# Editing a nanobody against an integrase core domain

The target is an integrase core domain from Eubacteriales: MHKKPINHKRVERIMQECCLFSKSCKKYICTTDSDHDELIADNLIDRDFTAEEPDSKMLSDTTVITTGQGKLYVAGILDLYGDMPVGIAMSTRNDKKLVMDAFDDMIMRGCGKPGCIIHSDRGSTYCATEYRQLISKHDFLCSMSRKGDCWDNAPMESFWGKMKSEWLSDKYDTIQQAKRDVYEYVWHFYPKERPHETFGYLTPDEFYRQGKNEV

The starting nanobody, numbered sequentially along its chain: QVQLQESGGGLVQAGGSLRLSCTASGRTSSIYSMGWFRQAPGKEREFVATVIWSEDFTDYADSVKGRFTISRDNAKNTVYLQMNSLKPEDTAVYYCAAGLGYGGYRPSYWDYWGQGTQVTVSS

Backbone model:
Amino acid sequence: MHKKPINHKRVERIMQECCLFSKSCKKYICTTDSDHDELIADNLIDRDFTAEEPDSKMLSDTTVITTGQGKLYVAGILDLYGDMPVGIAMSTRNDKKLVMDAFDDMIMRGCGKPGCIIHSDRGSTYCATEYRQLISKHDFLCSMSRKGDCWDNAPMESFWGKMKSEWLSDKYDTIQQAKRDVYEYVWHFYPKERPHETFGYLTPDEFYRQGKNEV
Amino acid sequence: QVQLQESGGGLVQAGGSLRLSCTASGRTSSIYSMGWFRQAPGKEREFVATVIWSEDFTDYADSVKGRFTISRDNAKNTVYLQMNSLKPEDTAVYYCAAGLGYGGYRPSYWDYWGQGTQVTVSS
């Protein structure tokens, strides 16, 4: 595994492109398409990224890594209690299977509980009927951003930015190389070796496990 | 909870091949990844190869890339290590490992271990 220097200009550029791509960072309740309105969940986060306990409030998002063999899509789920990554899946296809695999990964790790809020943007994969049914099957509450509002998922975008600037190589020749680095970051470096100032310099894993062990 | 049983070790001439097997039993539905490590006398246990149970991700130590292939048969809860073009330096006890998460290349990242199987490559 190779560690890369932090690239502050890359992180800033990614955040700017996210806002420009979404056309708006304003927080307004917008009228949605009539075909889409009944399939869109309410926004249960509303930029409140605090969580008082583990397994209660989560963000989900998908990012992309370019390689010499094509694009690798990475779907992730972040528990806002400790900013802990609790689910991940990767694929060369950005489809509903990818986001469902990330959710199944989270469940297999023993994360989440009935009543847990899971929040996403309004991307077509997160709006898929099968994904909504999977969330409902586990008694999670589905939450979605307002149309065009990129700030409701800011902690997840920050997580992707840290991964890309702190750990990932600037260039990958193969999908395999990128996958290896993502697995090492998500399972080992970030949760177990990266202290967070916000949590008294505990790692995300330490903070998350303390919350799970409190009765 | 999870028990691992290796087989297929033995004595082989340099340039030859062996296939190791590792079968998991017990609570196998919790296994995320499986891997192979090896330990030569007087040396630390070192990573050889890994596979993630639910997808086509494999990785190898540089010293075995191109010669060793890890594969899995999820229906049999079994992982294989095909070892080709064996060298005397490959002589070691080979250990199967299973992880409740992505194990990676450090032994401390893995949750369950087999008893090991001896592979001896004569020159």

All structures and binding effects here come from computation, not from measurement.

## Design 1: F57V

The binder's F57, in CDR2, lies against target residues Q176, K179, R180 and Y183. With valine there, the design is predicted to bind worse than the starting nanobody, which remains the reference. The model finds no reliable pose, probably because valine is too short to cover this stretch of helix.

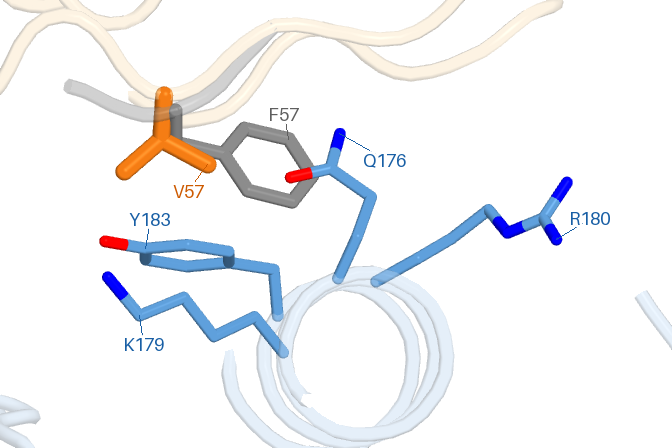
F57V overlaid on the reference pose, with the old side chain gray, the new one orange, and target Q176, K179, R180 and Y183 blue. These views use one predicted model apiece and draw its polar contacts as dashes; the discussion ignores those that don't recur across predictions.

## Design 2: I52L

This edit swaps CDR2's I52, which rests on the target's Y183, for its isomer leucine. It is predicted to weaken binding. No dependable pose emerges, so the contacts cannot explain why moving a branch point matters in this background.

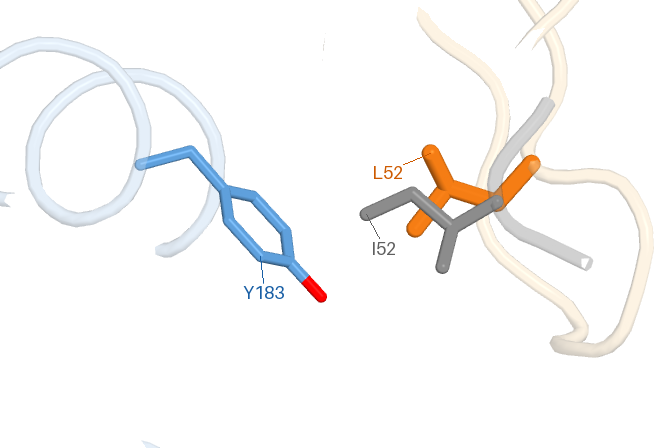
I52L beside the target's Y183.

## Design 3: F57Q

Glutamine replaces the binder's F57 ring over target Q176, K179, R180 and Y183. By the model, this design is less likely to bind. Its placement is uncertain, but a flexible polar chain is plausibly a poor substitute for a broad hydrophobic face.

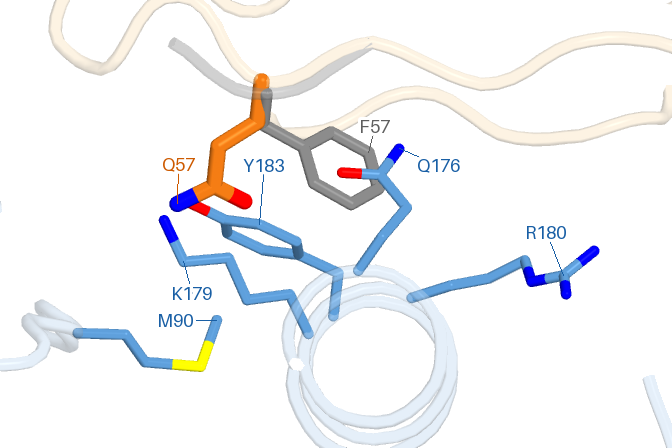
F57Q overlaid on the reference pose, near target Q176, K179, R180 and Y183.

## Design 4: Y105R

In CDR3, Y105 leans on the target's E184 and is changed to arginine. The design is predicted to bind better and becomes the reference.

A salt bridge to E184 would be the obvious guess, but R105 instead lies against the target's R180, close to a like charge. Elsewhere, the binder's K65 is no longer near R180, and its G103 loses a backbone hydrogen bond to target H188. These mixed changes do not clearly explain the gain.

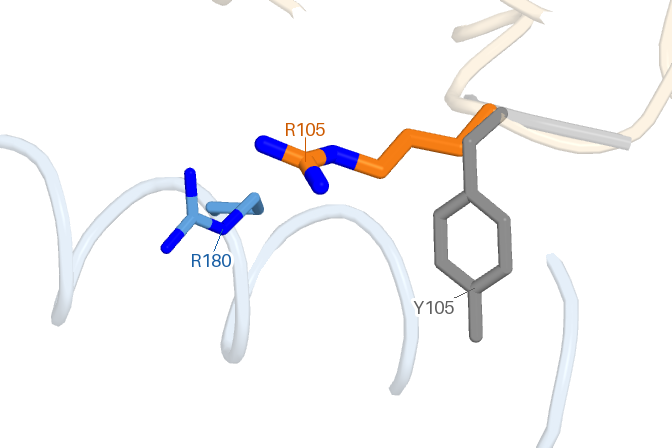
Y105R beside target R180, with the old binder overlaid on the new pose.

## Design 5: G101T

G101 in CDR3 only grazes the target's W187. Changing it to threonine leaves predicted binding about the same, so the edit is not kept. T101 does settle against W187, but that added contact apparently brings little on its own.

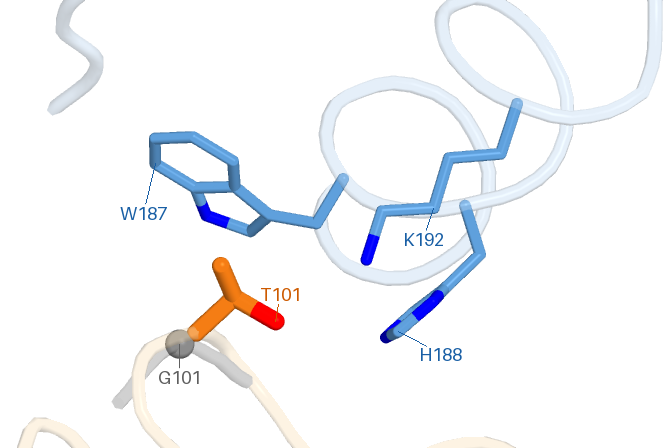
G101T with target W187, H188 and K192.

## Design 6: Y32L

CDR1's Y32, which sits against target M108 and W187, becomes leucine. This is predicted to weaken binding sharply. The model cannot place the binder confidently; leucine may lack the reach and flat surface that let tyrosine meet these side chains.

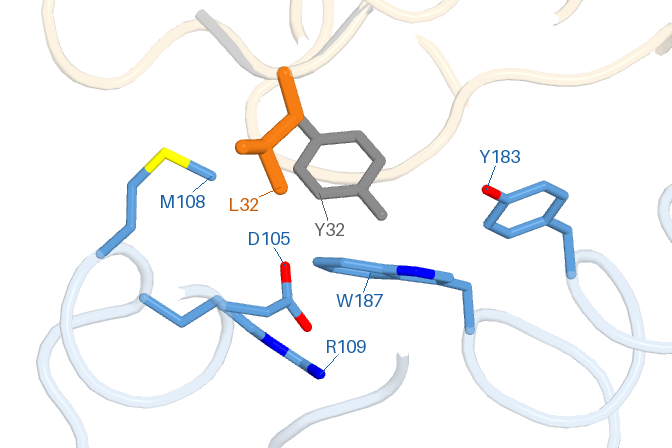
Y32L overlaid on the reference pose, near target D105, M108, R109, Y183 and W187.

## Design 7: I52L and G101T

Two earlier edits now come together, at the binder's I52, which touches target Y183, and G101, which skims target W187. The pair is predicted to strengthen binding, and both edits join Y105R in the reference.

L52 keeps the contact with Y183 and T101 presses against W187, while the binder's E55 loses its hydrogen bond to Y183. Neither edit helps alone, so they may cooperate in seating the loops. However, I52L alone was tried without R105, which may also matter.

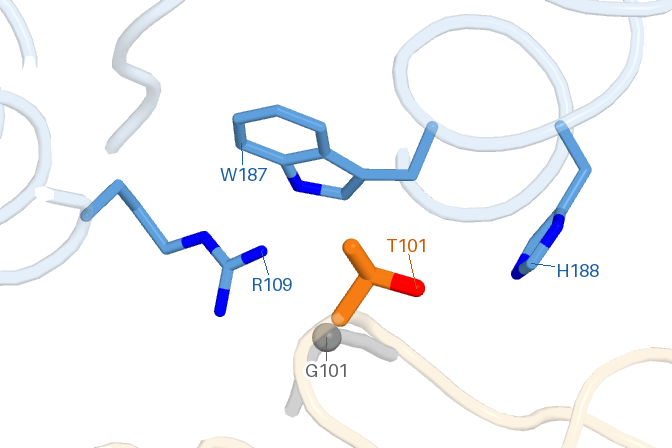
The G101T edit of the pair, with target R109, W187 and H188.

## Design 8: L52S

Serine takes the place of the binder's new L52, which rests on target Y183. The design is predicted to bind far worse and has no convincing pose. A small polar residue probably leaves the tyrosine ring without its hydrophobic partner.

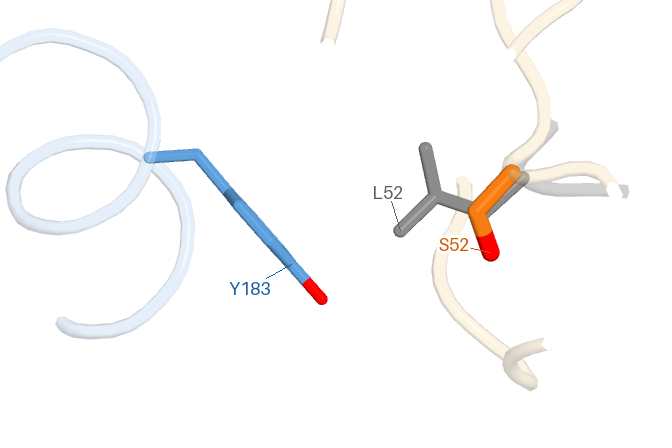
L52S next to target Y183.

## Design 9: Y32F and S54T

In the current reference, the binder's Y32 only brushes target I88, D105, R109, Y183 and W187, and CDR2's S54 just reaches target M108. With phenylalanine and threonine in their places, the design is less likely to bind, by the model, and both edits are dropped.

F32 meets Y183, while T54 has no lasting target contact. The binder's E55 gains a salt bridge to target K179 and a hydrogen bond to Y183, but its F57 loses contact with Y183. That lost packing or the missing Y32 hydroxyl could be the cost, though neither edit can be singled out.

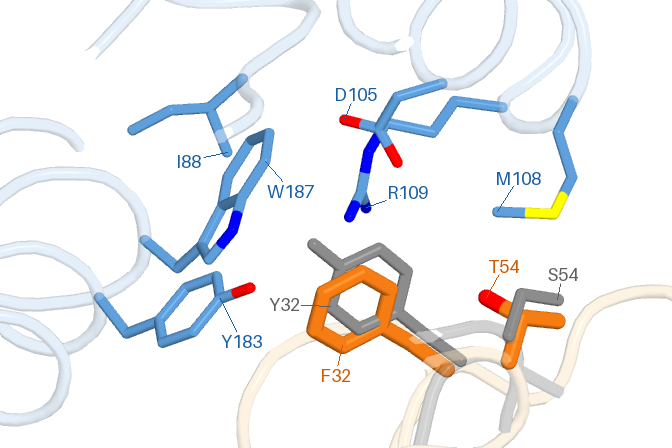
Y32F and S54T among target I88, D105, M108, R109, Y183 and W187.

## Design 10: F57L and Y102G

The binder's F57 covers target Q176, K179, R180 and Y183. Its Y102, in CDR3, lies along target Y183, E184 and W187, with a backbone hydrogen bond to H188. Replacing them with leucine and glycine is predicted to weaken binding greatly. No trustworthy pose remains. Removing both rings probably strips away much of the packing, but their shares of the loss are unknown.

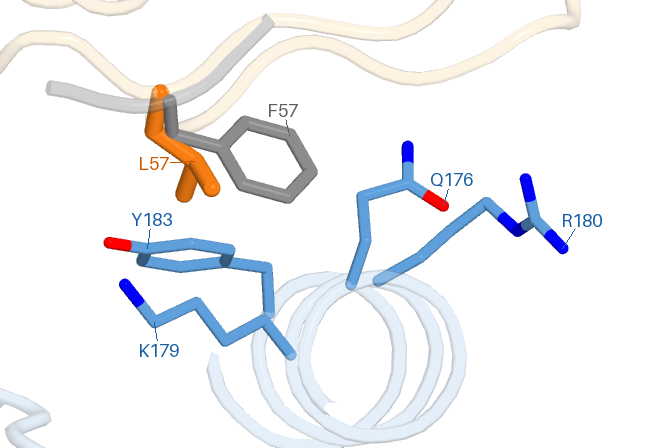
The F57L edit overlaid on the reference pose, with target Q176, K179, R180 and Y183.

## Design 11: D59V

D59 in CDR2 hydrogen bonds to target Q176 and lies against target R180, forming a salt bridge. The valine version is predicted to bind much worse. The model gives no firm pose, and the likely reason is that valine can neither accept the hydrogen bond nor balance the arginine's charge.

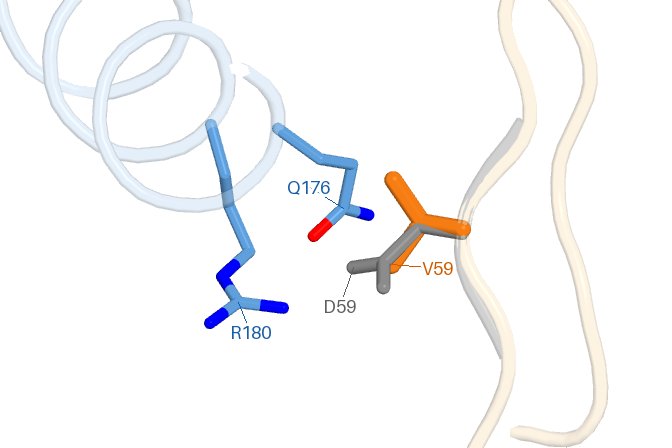
D59V overlaid on the reference pose, beside target Q176 and R180.

## Design 12: L52W

Here the binder's L52, against target Y183, becomes tryptophan. The model makes this design far less likely to bind and cannot settle on a placement. The large indole may crowd the site. Taken with serine, this suggests that position 52 needs a medium-sized hydrophobic residue.

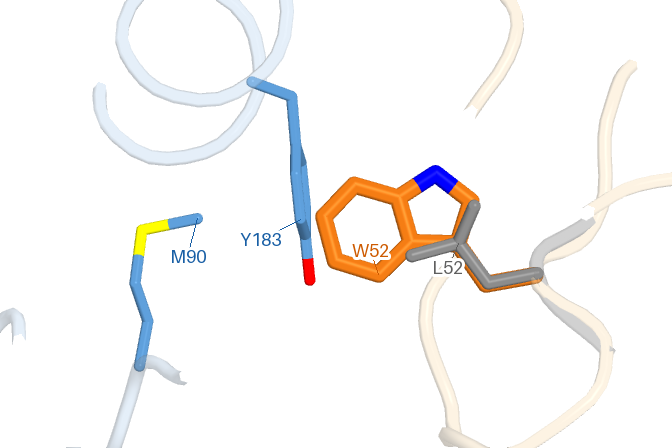
L52W overlaid on the reference pose, near target M90 and Y183.

## Design 13: F57I

Isoleucine replaces the binder's F57 over target Q176, K179, R180 and Y183. The edit is predicted to weaken binding severely, and the pose is again unresolved. Alongside valine and glutamine, this suggests that the ring's size and flatness matter beyond simple hydrophobicity.

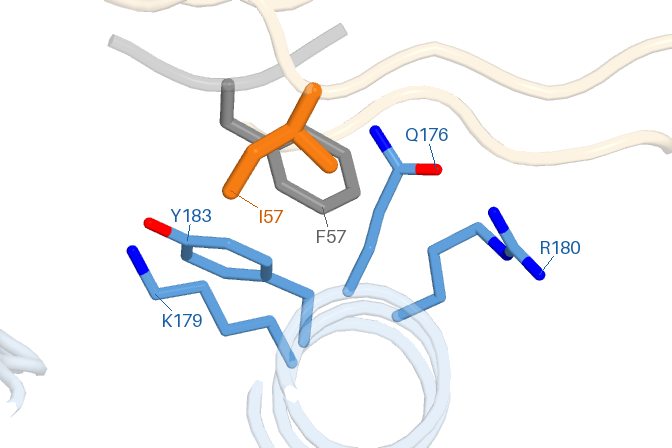
F57I with target Q176, K179, R180 and Y183.

## Design 14: Y102N

The binder's Y102 becomes asparagine, where it touches target Y183, E184 and W187 and makes a backbone hydrogen bond to H188. This design is predicted to bind far worse. It has no reliable pose. Asparagine could in principle keep a backbone bond, so lost aromatic packing is the likelier cause.

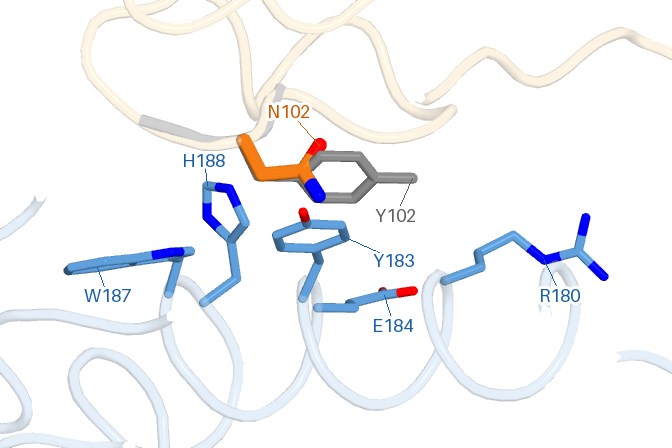
Y102N overlaid on the reference pose, among target R180, Y183, E184, W187 and H188.

## Design 15: E55Q

In the reference, CDR2's E55 sits near the target's D101, which is also negatively charged. With glutamine there, the design is predicted to bind far better, and it becomes the reference.

Q55 hydrogen bonds to the target's I88 backbone, D105 and Y183. The binder's Y32 also gains hydrogen bonds to target D105 and W187, and its D56 gains a backbone hydrogen bond to target K179. The amide probably helps by removing charge repulsion and supplying a donor that glutamate lacks, with little change in size.

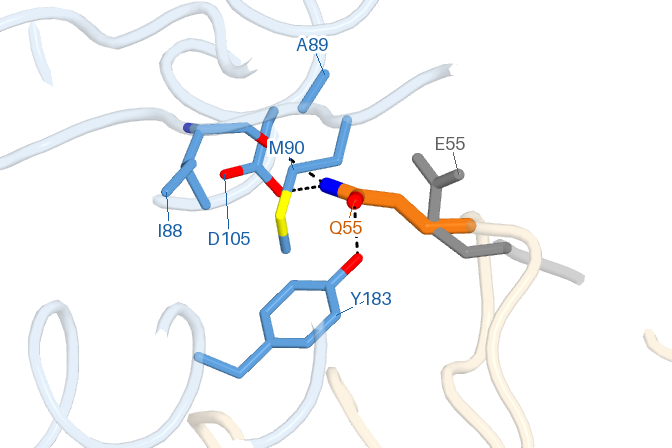
E55Q with target I88, A89, M90, D105 and Y183.

## Design 16: S54Y and L100E

The binder's S54 now rests on target M108, and CDR3's L100 lightly touches target R109. Changing them to tyrosine and glutamate leaves predicted binding essentially unchanged, so the reference stands.

Y54 still meets M108, and E100 finds no steady partner. The binder's D56 loses its bond to target K179, and its F57 loses contact with target R180. Both edited positions may be tolerant, or their effects may cancel.

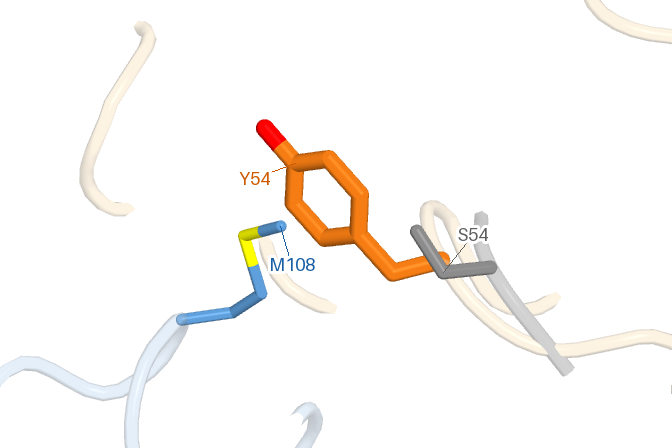
The S54Y edit beside target M108.

## The final design: I52L, E55Q, G101T and Y105R

Design 15 is the best overall. It is predicted to bind far better than the starting nanobody, and its modelled interface is confident.

Its sequence: QVQLQESGGGLVQAGGSLRLSCTASGRTSSIYSMGWFRQAPGKEREFVATVLWSQDFTDYADSVKGRFTISRDNAKNTVYLQMNSLKPEDTAVYYCAAGLTYGGRRPSYWDYWGQGTQVTVSS

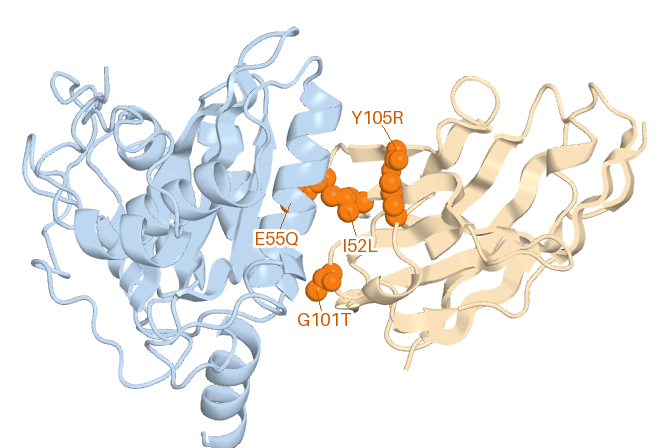
The whole final complex, with the target pale blue, the binder pale orange and the side chains that differ from the start as orange spheres.

## What this target wants from a binder

The predictions favor aromatic packing along the target's helical surface from Q176 to H188, carried by the binder's F57 and Y102. They also favor a medium-sized hydrophobic residue at binder position 52, against target Y183. Leucine there helps only in the design that also has T101 and R105.

Among polar contacts, the predictions favor the binder's acidic D59 opposite target R180, a neutral amide at binder position 55 near target D101 and D105, and the binder's Y32, which hydrogen bonds to target D105 and W187. Arginine is preferred to tyrosine at binder position 105, for reasons the contacts leave unclear.

By the model, the binder edits to avoid are removing the rings at 32, 57 or 102, putting a tiny polar or very bulky residue at 52, trading the acid at 59 for a hydrophobic residue, and restoring the negative charge at 55.